Nanobody variants against a HicB-like antitoxin

The site posed a problem of mixed chemistry. One target helix displayed acidic side chains right beside small hydrophobic ones, with a strand, a second helix and several loops completing the surface. A binder had to cover nonpolar patches while accommodating charged groups that are costly to take out of water. The target was a HicB-like antitoxin domain protein from a toxin-antitoxin system, and the binder was a nanobody (VHH).

Target sequence: MVYPAILEPNGVGGYTARFSDVPEAITEGATREEALANAADALEVALLGRMKDGQDIPPASKGETLVAIPAQAAAKLAFYQAFRASGLSRAALARKIDRDEAEVRRMLDPYHATKLINLDEAMHALGMRLVVSSEVA

Starting nanobody: DVQLVESGGGLVQPGGSLRLSCVASGFHFRGNVMGWVRQAPGKGLEWVSEIFLRGFTKYADSVKGRFAISRDNAKNTLYLQMNRLKPEDTAVYYCARGEYPGFKIDYAGQGTQVTVSS

The two are predicted to dock like this:
Amino acid sequence: MVYPAILEPNGVGGYTARFSDVPEAITEGATREEALANAADALEVALLGRMKDGQDIPPASKGETLVAIPAQAAAKLAFYQAFRASGLSRAALARKIDRDEAEVRRMLDPYHATKLINLDEAMHALGMRLVVSSEVA
Amino acid sequence: DVQLVESGGGLVQPGGSLRLSCVASGFHFRGNVMGWVRQAPGKGLEWVSEIFLRGFTKYADSVKGRFAISRDNAKNTLYLQMNRLKPEDTAVYYCARGEYPGFKIDYAGQGTQVTVSS
């Protein structure tokens, strides 16, 4: 899960990093590298905050300076999007995966650490596959 | 249950230092933005500092360069190193969990008193 960053001089010797797709994720740093590292942190926080608030996760625009979020956060956001698209209630999903509704509520909590195997099971129950790939950094 | 327990406050002379600690429990500490707010006598709450999941930090202008926020995710502990303390830093300091954007506090501890006087 990657979003293009816009990196600009901030007028005091450093850089501002922002995302047109996720405007609340704005940061700065003393160097380009620091600003991008801080931007990755802010992007993760912003997307999980949207999940917490029950908002849509915006599609990424095309761009040159791509910033990724960590795989665990990306998997949780993919589950959240699949769940919203399914139209299922929490209770209905809980029955499909043979778990109680409190477990489904925790999986939908962006701030709860959910094991990857549990996210994968839930994705399958939603008619989706969780696909993981790697790229040269 | 969510708990935030502050410690490390006390009486210190101007120019001195203190290190505040906050032990968190009952939630996924490393997945949350954490911060410090303070309340001086007769004043409202003032945001002091916050730290993001991976170490991005922000500071109020009044403490920039003097205070350093940090977190130890393995110990579920938030810290505030306060250097070159001034009488105007006298306040109750609260450890807080906040939502982004704008560090909207959803939980705060009971606070620890910091008093800076000659």
């Amino acid at each position: 899960m990657v979003y293009p960053a816009i990196l600009e001089p901030n007028g005091v010797g450093g850089y501002t990093a922002r995302f047109s797709d996720v405007p609340e994720a704005i940061t700065e740093g003393a160097t380009r590298e620091e600003a991008l590292a801080n931007a990755a942190d802010a992007l993760e926080v912003a997307l999980l905050g949207r999940m917490k608030d029950g908002q849509d996760i915006p599609p990424a625009s095309k761009g040159e300076t791509l910033v990724a979020i960590p795989a665990q956060a990306a998997a949780k956001l993919a589950f959240y999007q699949a769940f919203r698209a399914s139209g299922l209630s929490r209770a209905a999903l809980a029955r499909k995966i043979d778990r109680d509704e409190a477990e489904v509520r925790r999986m939908l909590d962006p701030y709860h650490a959910t094991k990857l195997i549990n996210l994968d099971e839930a994705m399958h129950a939603l008619g989706m596959r969780l696909v993981v790939s790697s790229e040269v950094a | 249950d969510v708990q935030l327990v502050e410690s490390g406050g006390g009486l210190v002379q101007p120019g001195g230092s203190l290190r505040l600690s906050c032990v968190a429990s009952g939630f996924h500490f490393r997945g949350n933005v954490m911060g410090w707010v303070r309340q001086a006598p007769g004043k409202g709450l003032e945001w002091v500092s916050e730290i993001f999941l991976r170490g991005f930090t922000k500071y109020a202008d009044s403490v920039k360069g003097r205070f350093a926020i940090s977190r130890d995710n393995a110990k579920n502990t938030l810290y505030l190193q306060m250097n070159r303390l001034k009488p105007e830093d006298t306040a109750v300091y609260y450890c807080a969990r906040g939502e982004y954007p704008g560090f909207k506090i959803d939980y705060a501890g009971q606070g620890t008193q910091v008093t800076v006087s000659s």

All structures and outcomes here were computed predictions, untested by experiment. Residues are numbered sequentially along each chain, without an antibody numbering scheme. Each design was built on the baseline, meaning the best design up to that point, and compared with it.

Design 1. Binder His28 to Asp, together with Gly31 to Phe, ranked better than the start and became the baseline. His28 had rested against target Tyr111, His112 and Ala113, whereas Asp28 only grazed Tyr111 and Ala113. Position 31 went the other way: glycine had scarcely reached Tyr111, but the phenyl ring lay against target Gln72, Tyr111 and Ala113. The added nonpolar surface plausibly helped, although the effects of the two substitutions were not separated.

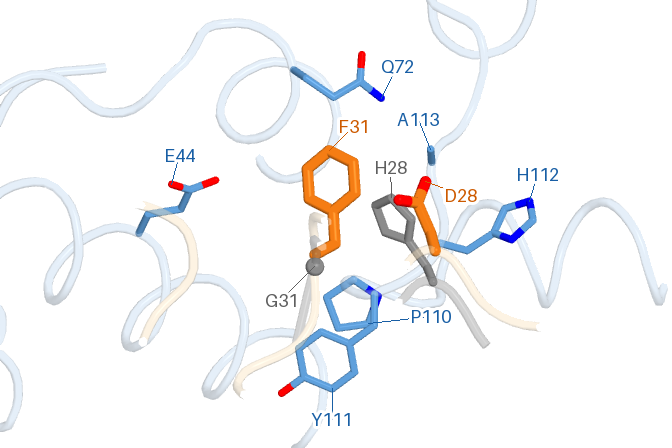
His28 to Asp and Gly31 to Phe near target Gln72, Tyr111, His112 and Ala113, with old side chains in gray, new ones in orange and target residues in blue. Only one of the repeated predictions is pictured each time, with dashes for its possible hydrogen bonds; the text follows the consensus of the predictions, so the two can differ.

Design 2. With binder Phe52 to Tyr, predicted affinity fell sharply. Phe52 had sat on Asp41, Ala42 and Val45 of the target helix, and the variant could not be placed on the target with confidence. Tyrosine adds only a hydroxyl, which suggested that the tip of the ring had little room or no suitable partner for a polar group.

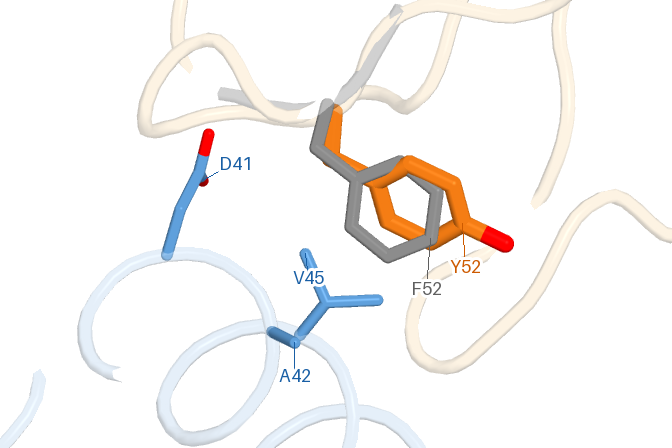
Phe52 to Tyr, laid onto the earlier pose, with target Asp41, Ala42 and Val45.

Design 3. Combining Phe52 to Pro with Phe56 to Leu in the binder ranked far worse. The two rings had covered adjoining patches, with Phe56 against target Thr27, Asn38 and Asp41. No reliable pose emerged for the variant. Losing both aromatic surfaces could have been responsible, as could the constraint that proline puts on the backbone.

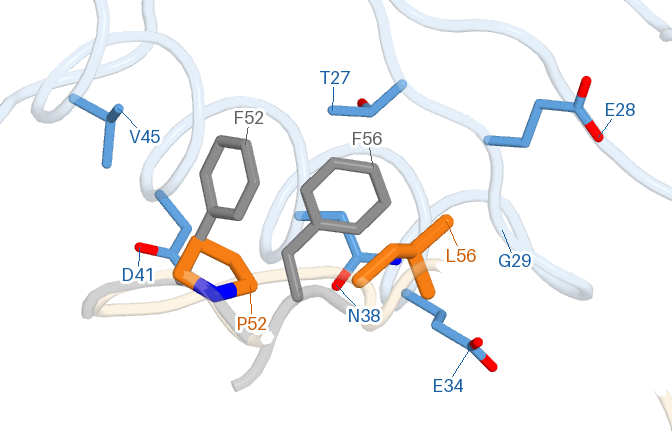
Phe52 to Pro and Phe56 to Leu, overlaid on the earlier pose beside target Thr27, Asn38, Asp41 and Val45.

Design 4. The binder received Asp28 to Met and Leu53 to Lys, and its predicted affinity fell steeply. Asp28 had made only glancing contact, while Leu53 had leaned on target Glu44 and Val45 and formed a backbone hydrogen bond to Asp41. Lysine might seem suited to these acidic neighbours, but the variant's placement was too uncertain to show any salt bridge. Neither substitution could be blamed alone.

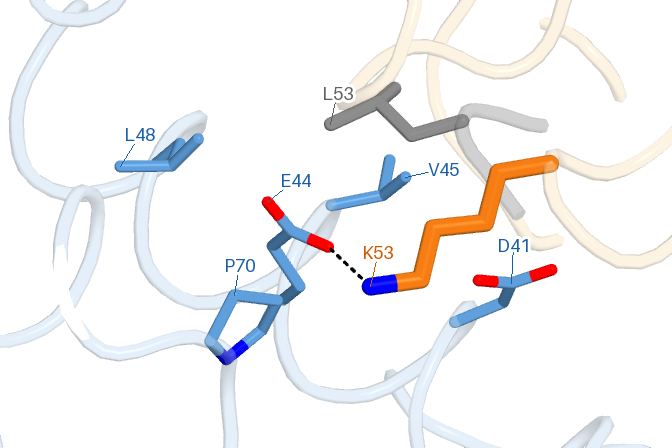
Leu53 to Lys beside target Asp41, Glu44, Val45 and Leu48.

Design 5. Binder Leu53 to Phe with Phe56 to Met ranked far worse. Phe53 kept the leucine's contacts and also reached target Leu48 and Tyr111. Met56 likewise kept those of Phe56 and added target Ala42, and both backbone hydrogen bonds to Asp41 survived. The contacts did not explain the loss, a reminder that touching more residues need not mean a better fit.

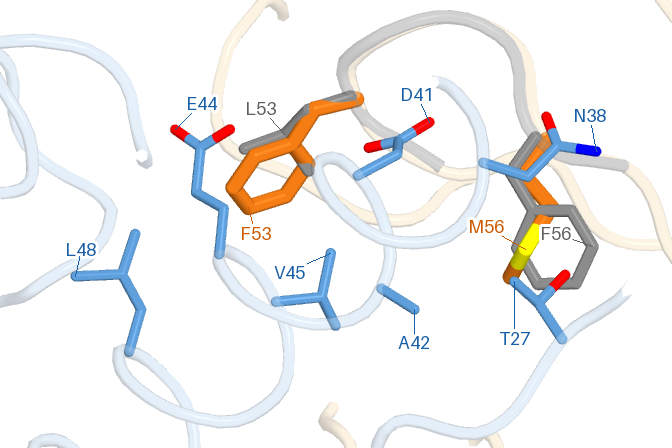
Leu53 to Phe and Phe56 to Met among target Thr27, Asp41, Ala42, Glu44, Val45 and Leu48.

Design 6. Changing binder Phe56 to Asp brought a large fall in predicted affinity. The ring had covered target Thr27, Asn38 and Asp41, and without it no dependable complex was predicted. Aspartate probably cost twice, by removing a broad packing surface and by bringing a negative charge toward target Asp41.

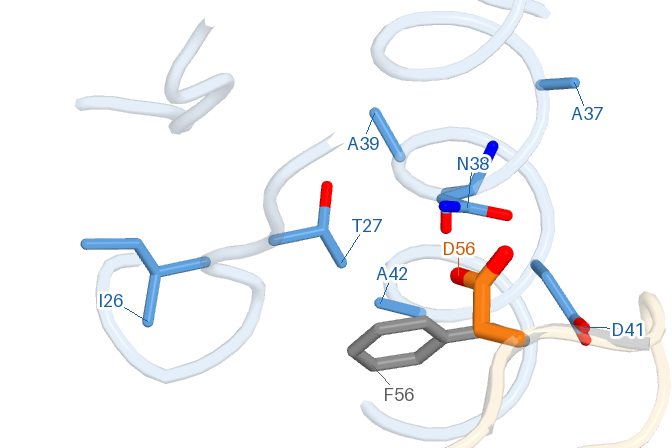
Phe56 to Asp, superimposed on the earlier pose, with target Thr27, Asn38 and Asp41.

Design 7. The binder substitutions Phe52 to Trp and Phe56 to Ser together ranked worse. Trp52 retained the contacts with target Asp41, Ala42 and Val45 and extended to Thr27. Ser56 hydrogen bonded to target Asn38 and Asp41 but gave up the ring's packing against Thr27 and Asn38. Elsewhere, binder Glu99 came close to the like-charged target Asp53. The new hydrogen bonds apparently did not repay the combined changes in shape and electrostatics.

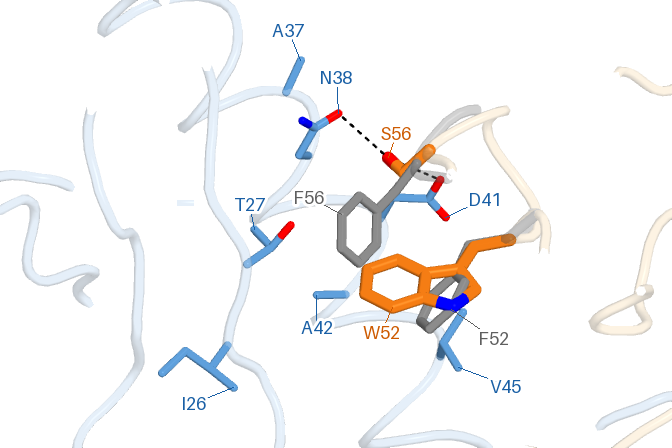
Phe52 to Trp and Phe56 to Ser against target Thr27, Asn38, Asp41, Ala42 and Val45.

Design 8. Binder Tyr100 to His left the ranking essentially unchanged, so design 1 remained the baseline. Both rings lay against target Val45, but only tyrosine hydrogen bonded to the backbone of target Glu24. That bond therefore seemed to contribute little.

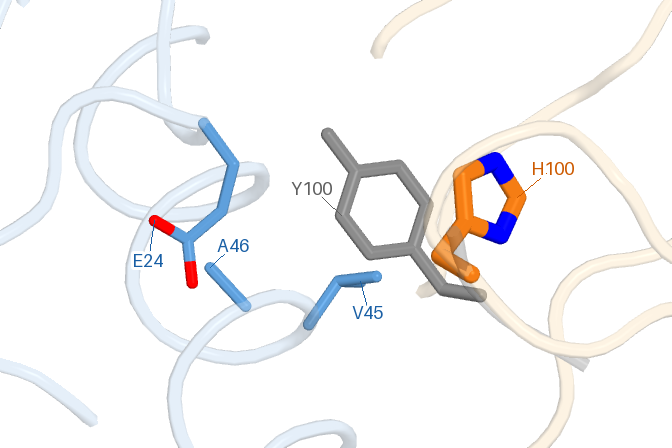
Tyr100 to His with target Glu24, Val45 and Ala46.

Design 9. With binder Gly55 to Asn, predicted affinity rose greatly, and this design became the baseline. The residue's own contact did not account for the gain, since glycine and asparagine both made a backbone hydrogen bond to target Asp41. The differences lay elsewhere: binder Arg54 gained a hydrogen bond to the backbone of target Ala40, and binder Asp28 settled against target His112 and Ala113. Replacing a flexible glycine may have steadied the loop and improved the seating of the whole nanobody.

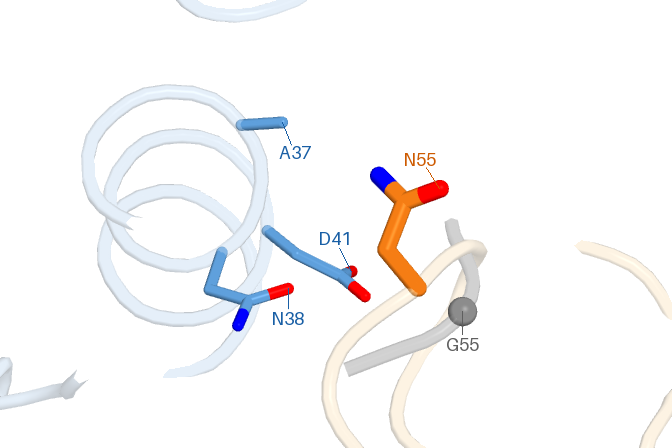
Gly55 to Asn next to target Ala37, Asn38 and Asp41.

Design 10. Binder Phe52 to His, paired with Arg54 to Ala, ranked far worse. Arg54 had formed salt bridges with target Asp41 and Glu44, bonded to the Ala40 backbone and touched Pro70, whereas alanine merely touched Asp41. The nanobody took a different pose, in which His52 left the helix to hydrogen bond with target Thr27 and lie against Glu28. Removing charge pairing and a hydrophobic contact at once probably left too little to hold the original arrangement.

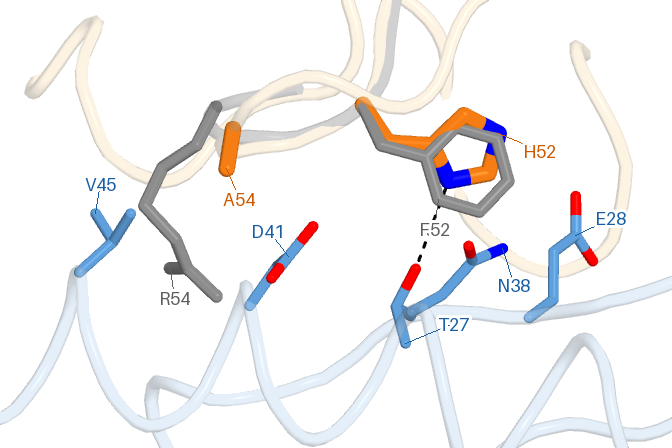
Phe52 to His and Arg54 to Ala, with the old binder laid onto the new pose, near target Thr27, Glu28 and Asp41.

Design 11. Predicted affinity fell heavily when binder Phe52 to Gly was the sole substitution. Glycine had no side chain to cover target Asp41, Ala42 and Val45, and the variant found no convincing position on the target. Lost packing was the likely cause, perhaps compounded by a looser backbone.

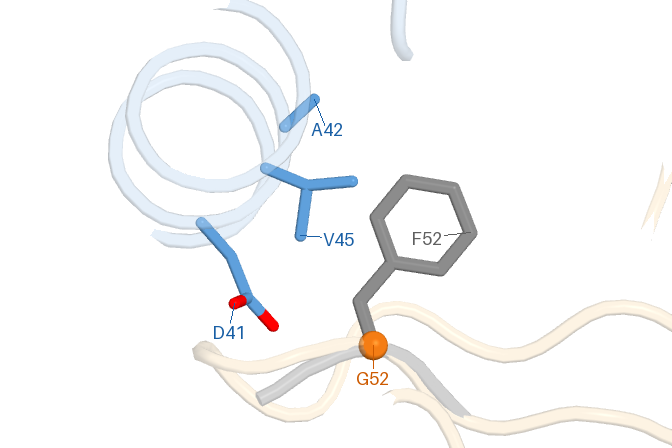
Phe52 to Gly, placed on the earlier pose, beside target Asp41, Ala42 and Val45.

Design 12. A binder carrying Asp28 to Gly and Phe52 to Glu ranked far worse. In the baseline, Asp28 hydrogen bonded to target His112 and the backbone of Ala113, while Phe52 covered the helix. The variant gave no trustworthy pose. Glycine removed the carboxylate from the first site, and glutamate would have put one near target Asp41 at the second, so either could have done harm.

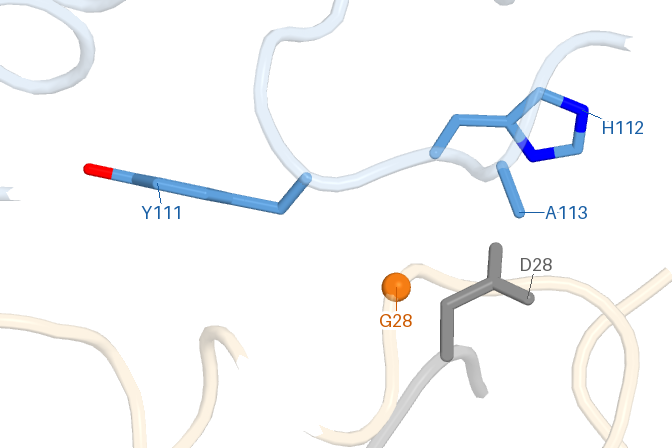
Asp28 to Gly by target Tyr111, His112 and Ala113.

Design 13. After binder Arg30 to Tyr and Leu53 to His, predicted affinity rose, and both entered the baseline. Arg30 had made no consistent target contact, but Tyr30 lay against target Glu44 and hydrogen bonded to it. His53 preserved the leucine's contacts and added its own hydrogen bond to Glu44. Binder Phe31 also reached target Lys76 and binder Phe56 reached target Ala42, while binder Tyr100 lost its bond to the target Glu24 backbone. Supplying donors to the Glu44 carboxylate was a reasonable explanation, though each substitution's share was unknown.

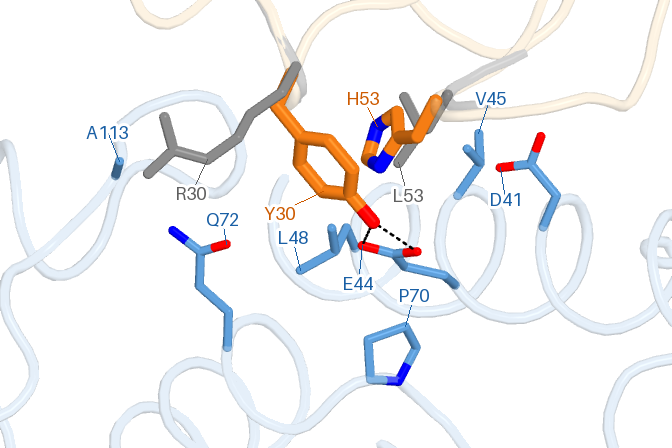
Arg30 to Tyr and Leu53 to His around target Asp41, Glu44 and Val45.

Design 14. Binder Phe52 to Met ranked worse. Methionine held on to target Val45 but lost Asp41 and Ala42. Binder Phe31 also slipped from target Lys76, and binder Tyr100 left target Ala46 while regaining its bond to the Glu24 backbone. Hydrophobicity alone appeared insufficient, as the flexible chain covered less of the helix than the flat ring had.

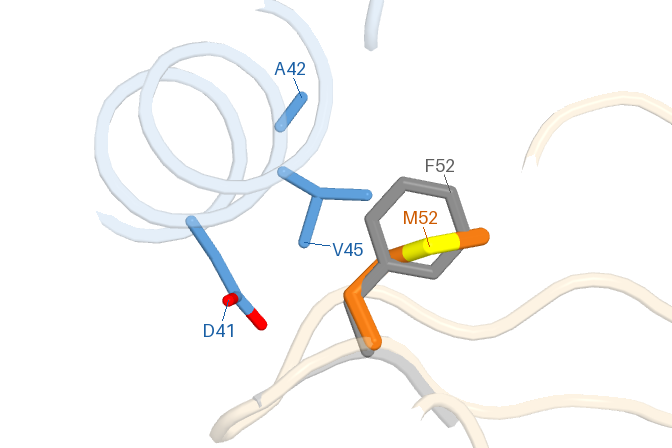
Phe52 to Met facing target Asp41, Ala42 and Val45.

Design 15. For binder Asp28 to Trp, predicted affinity fell by a wide margin. Tryptophan still touched target His112 and Ala113 but made neither of the aspartate's hydrogen bonds, and binder Phe31 lost contact with target Lys76. This target loop seemed to reward a small hydrogen bond acceptor more than bulk.

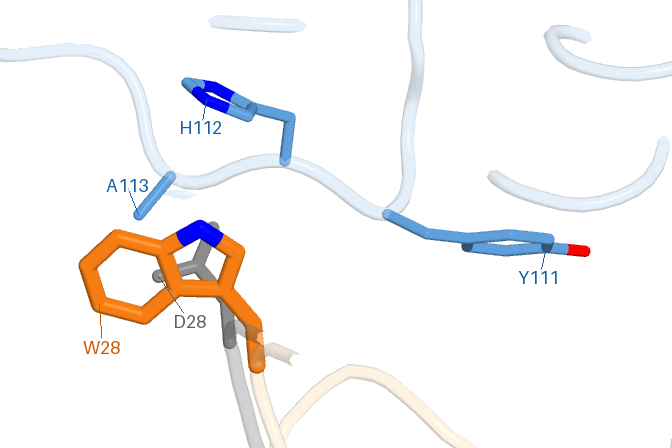
Asp28 to Trp alongside target Tyr111, His112 and Ala113.

Design 13 was the best overall. It carried His28 to Asp, Arg30 to Tyr, Gly31 to Phe, Leu53 to His and Gly55 to Asn, ranked far better than the start, and had a confidently predicted interface.

Final nanobody: DVQLVESGGGLVQPGGSLRLSCVASGFDFYFNVMGWVRQAPGKGLEWVSEIFHRNFTKYADSVKGRFAISRDNAKNTLYLQMNRLKPEDTAVYYCARGEYPGFKIDYAGQGTQVTVSS

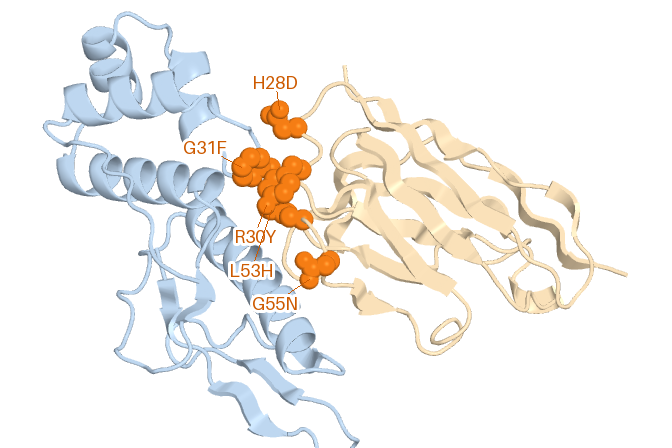
The whole final complex, with the target in pale blue, the binder in pale orange and side chains that differ from the start as orange spheres.

The predictions favored a binder whose residues 52 to 56 gripped the acidic helix, with backbone hydrogen bonds converging on target Asp41. Phenylalanine was preferred at binder position 52, over target Ala42 and Val45, and every design that replaced Phe56 also ranked lower. Between these rings, the favored side chains were polar: His53 and Arg54 engaged target Glu44, joined by binder Tyr30, and Asn55 bonded in the final complex to target Asn38 and the Ala37 backbone. At the target loop from Tyr111 to Ala113, the best design placed a small acceptor, Asp28, beside an aromatic ring, Phe31. Support for binder positions 30, 31, 53 and 54 came only from paired substitutions, and position 100 accepted either tyrosine or histidine. The changes to avoid were a missing, flexible or hydroxyl-bearing side chain at 52, a negative charge at 56, and bulk in place of hydrogen bonding at 28.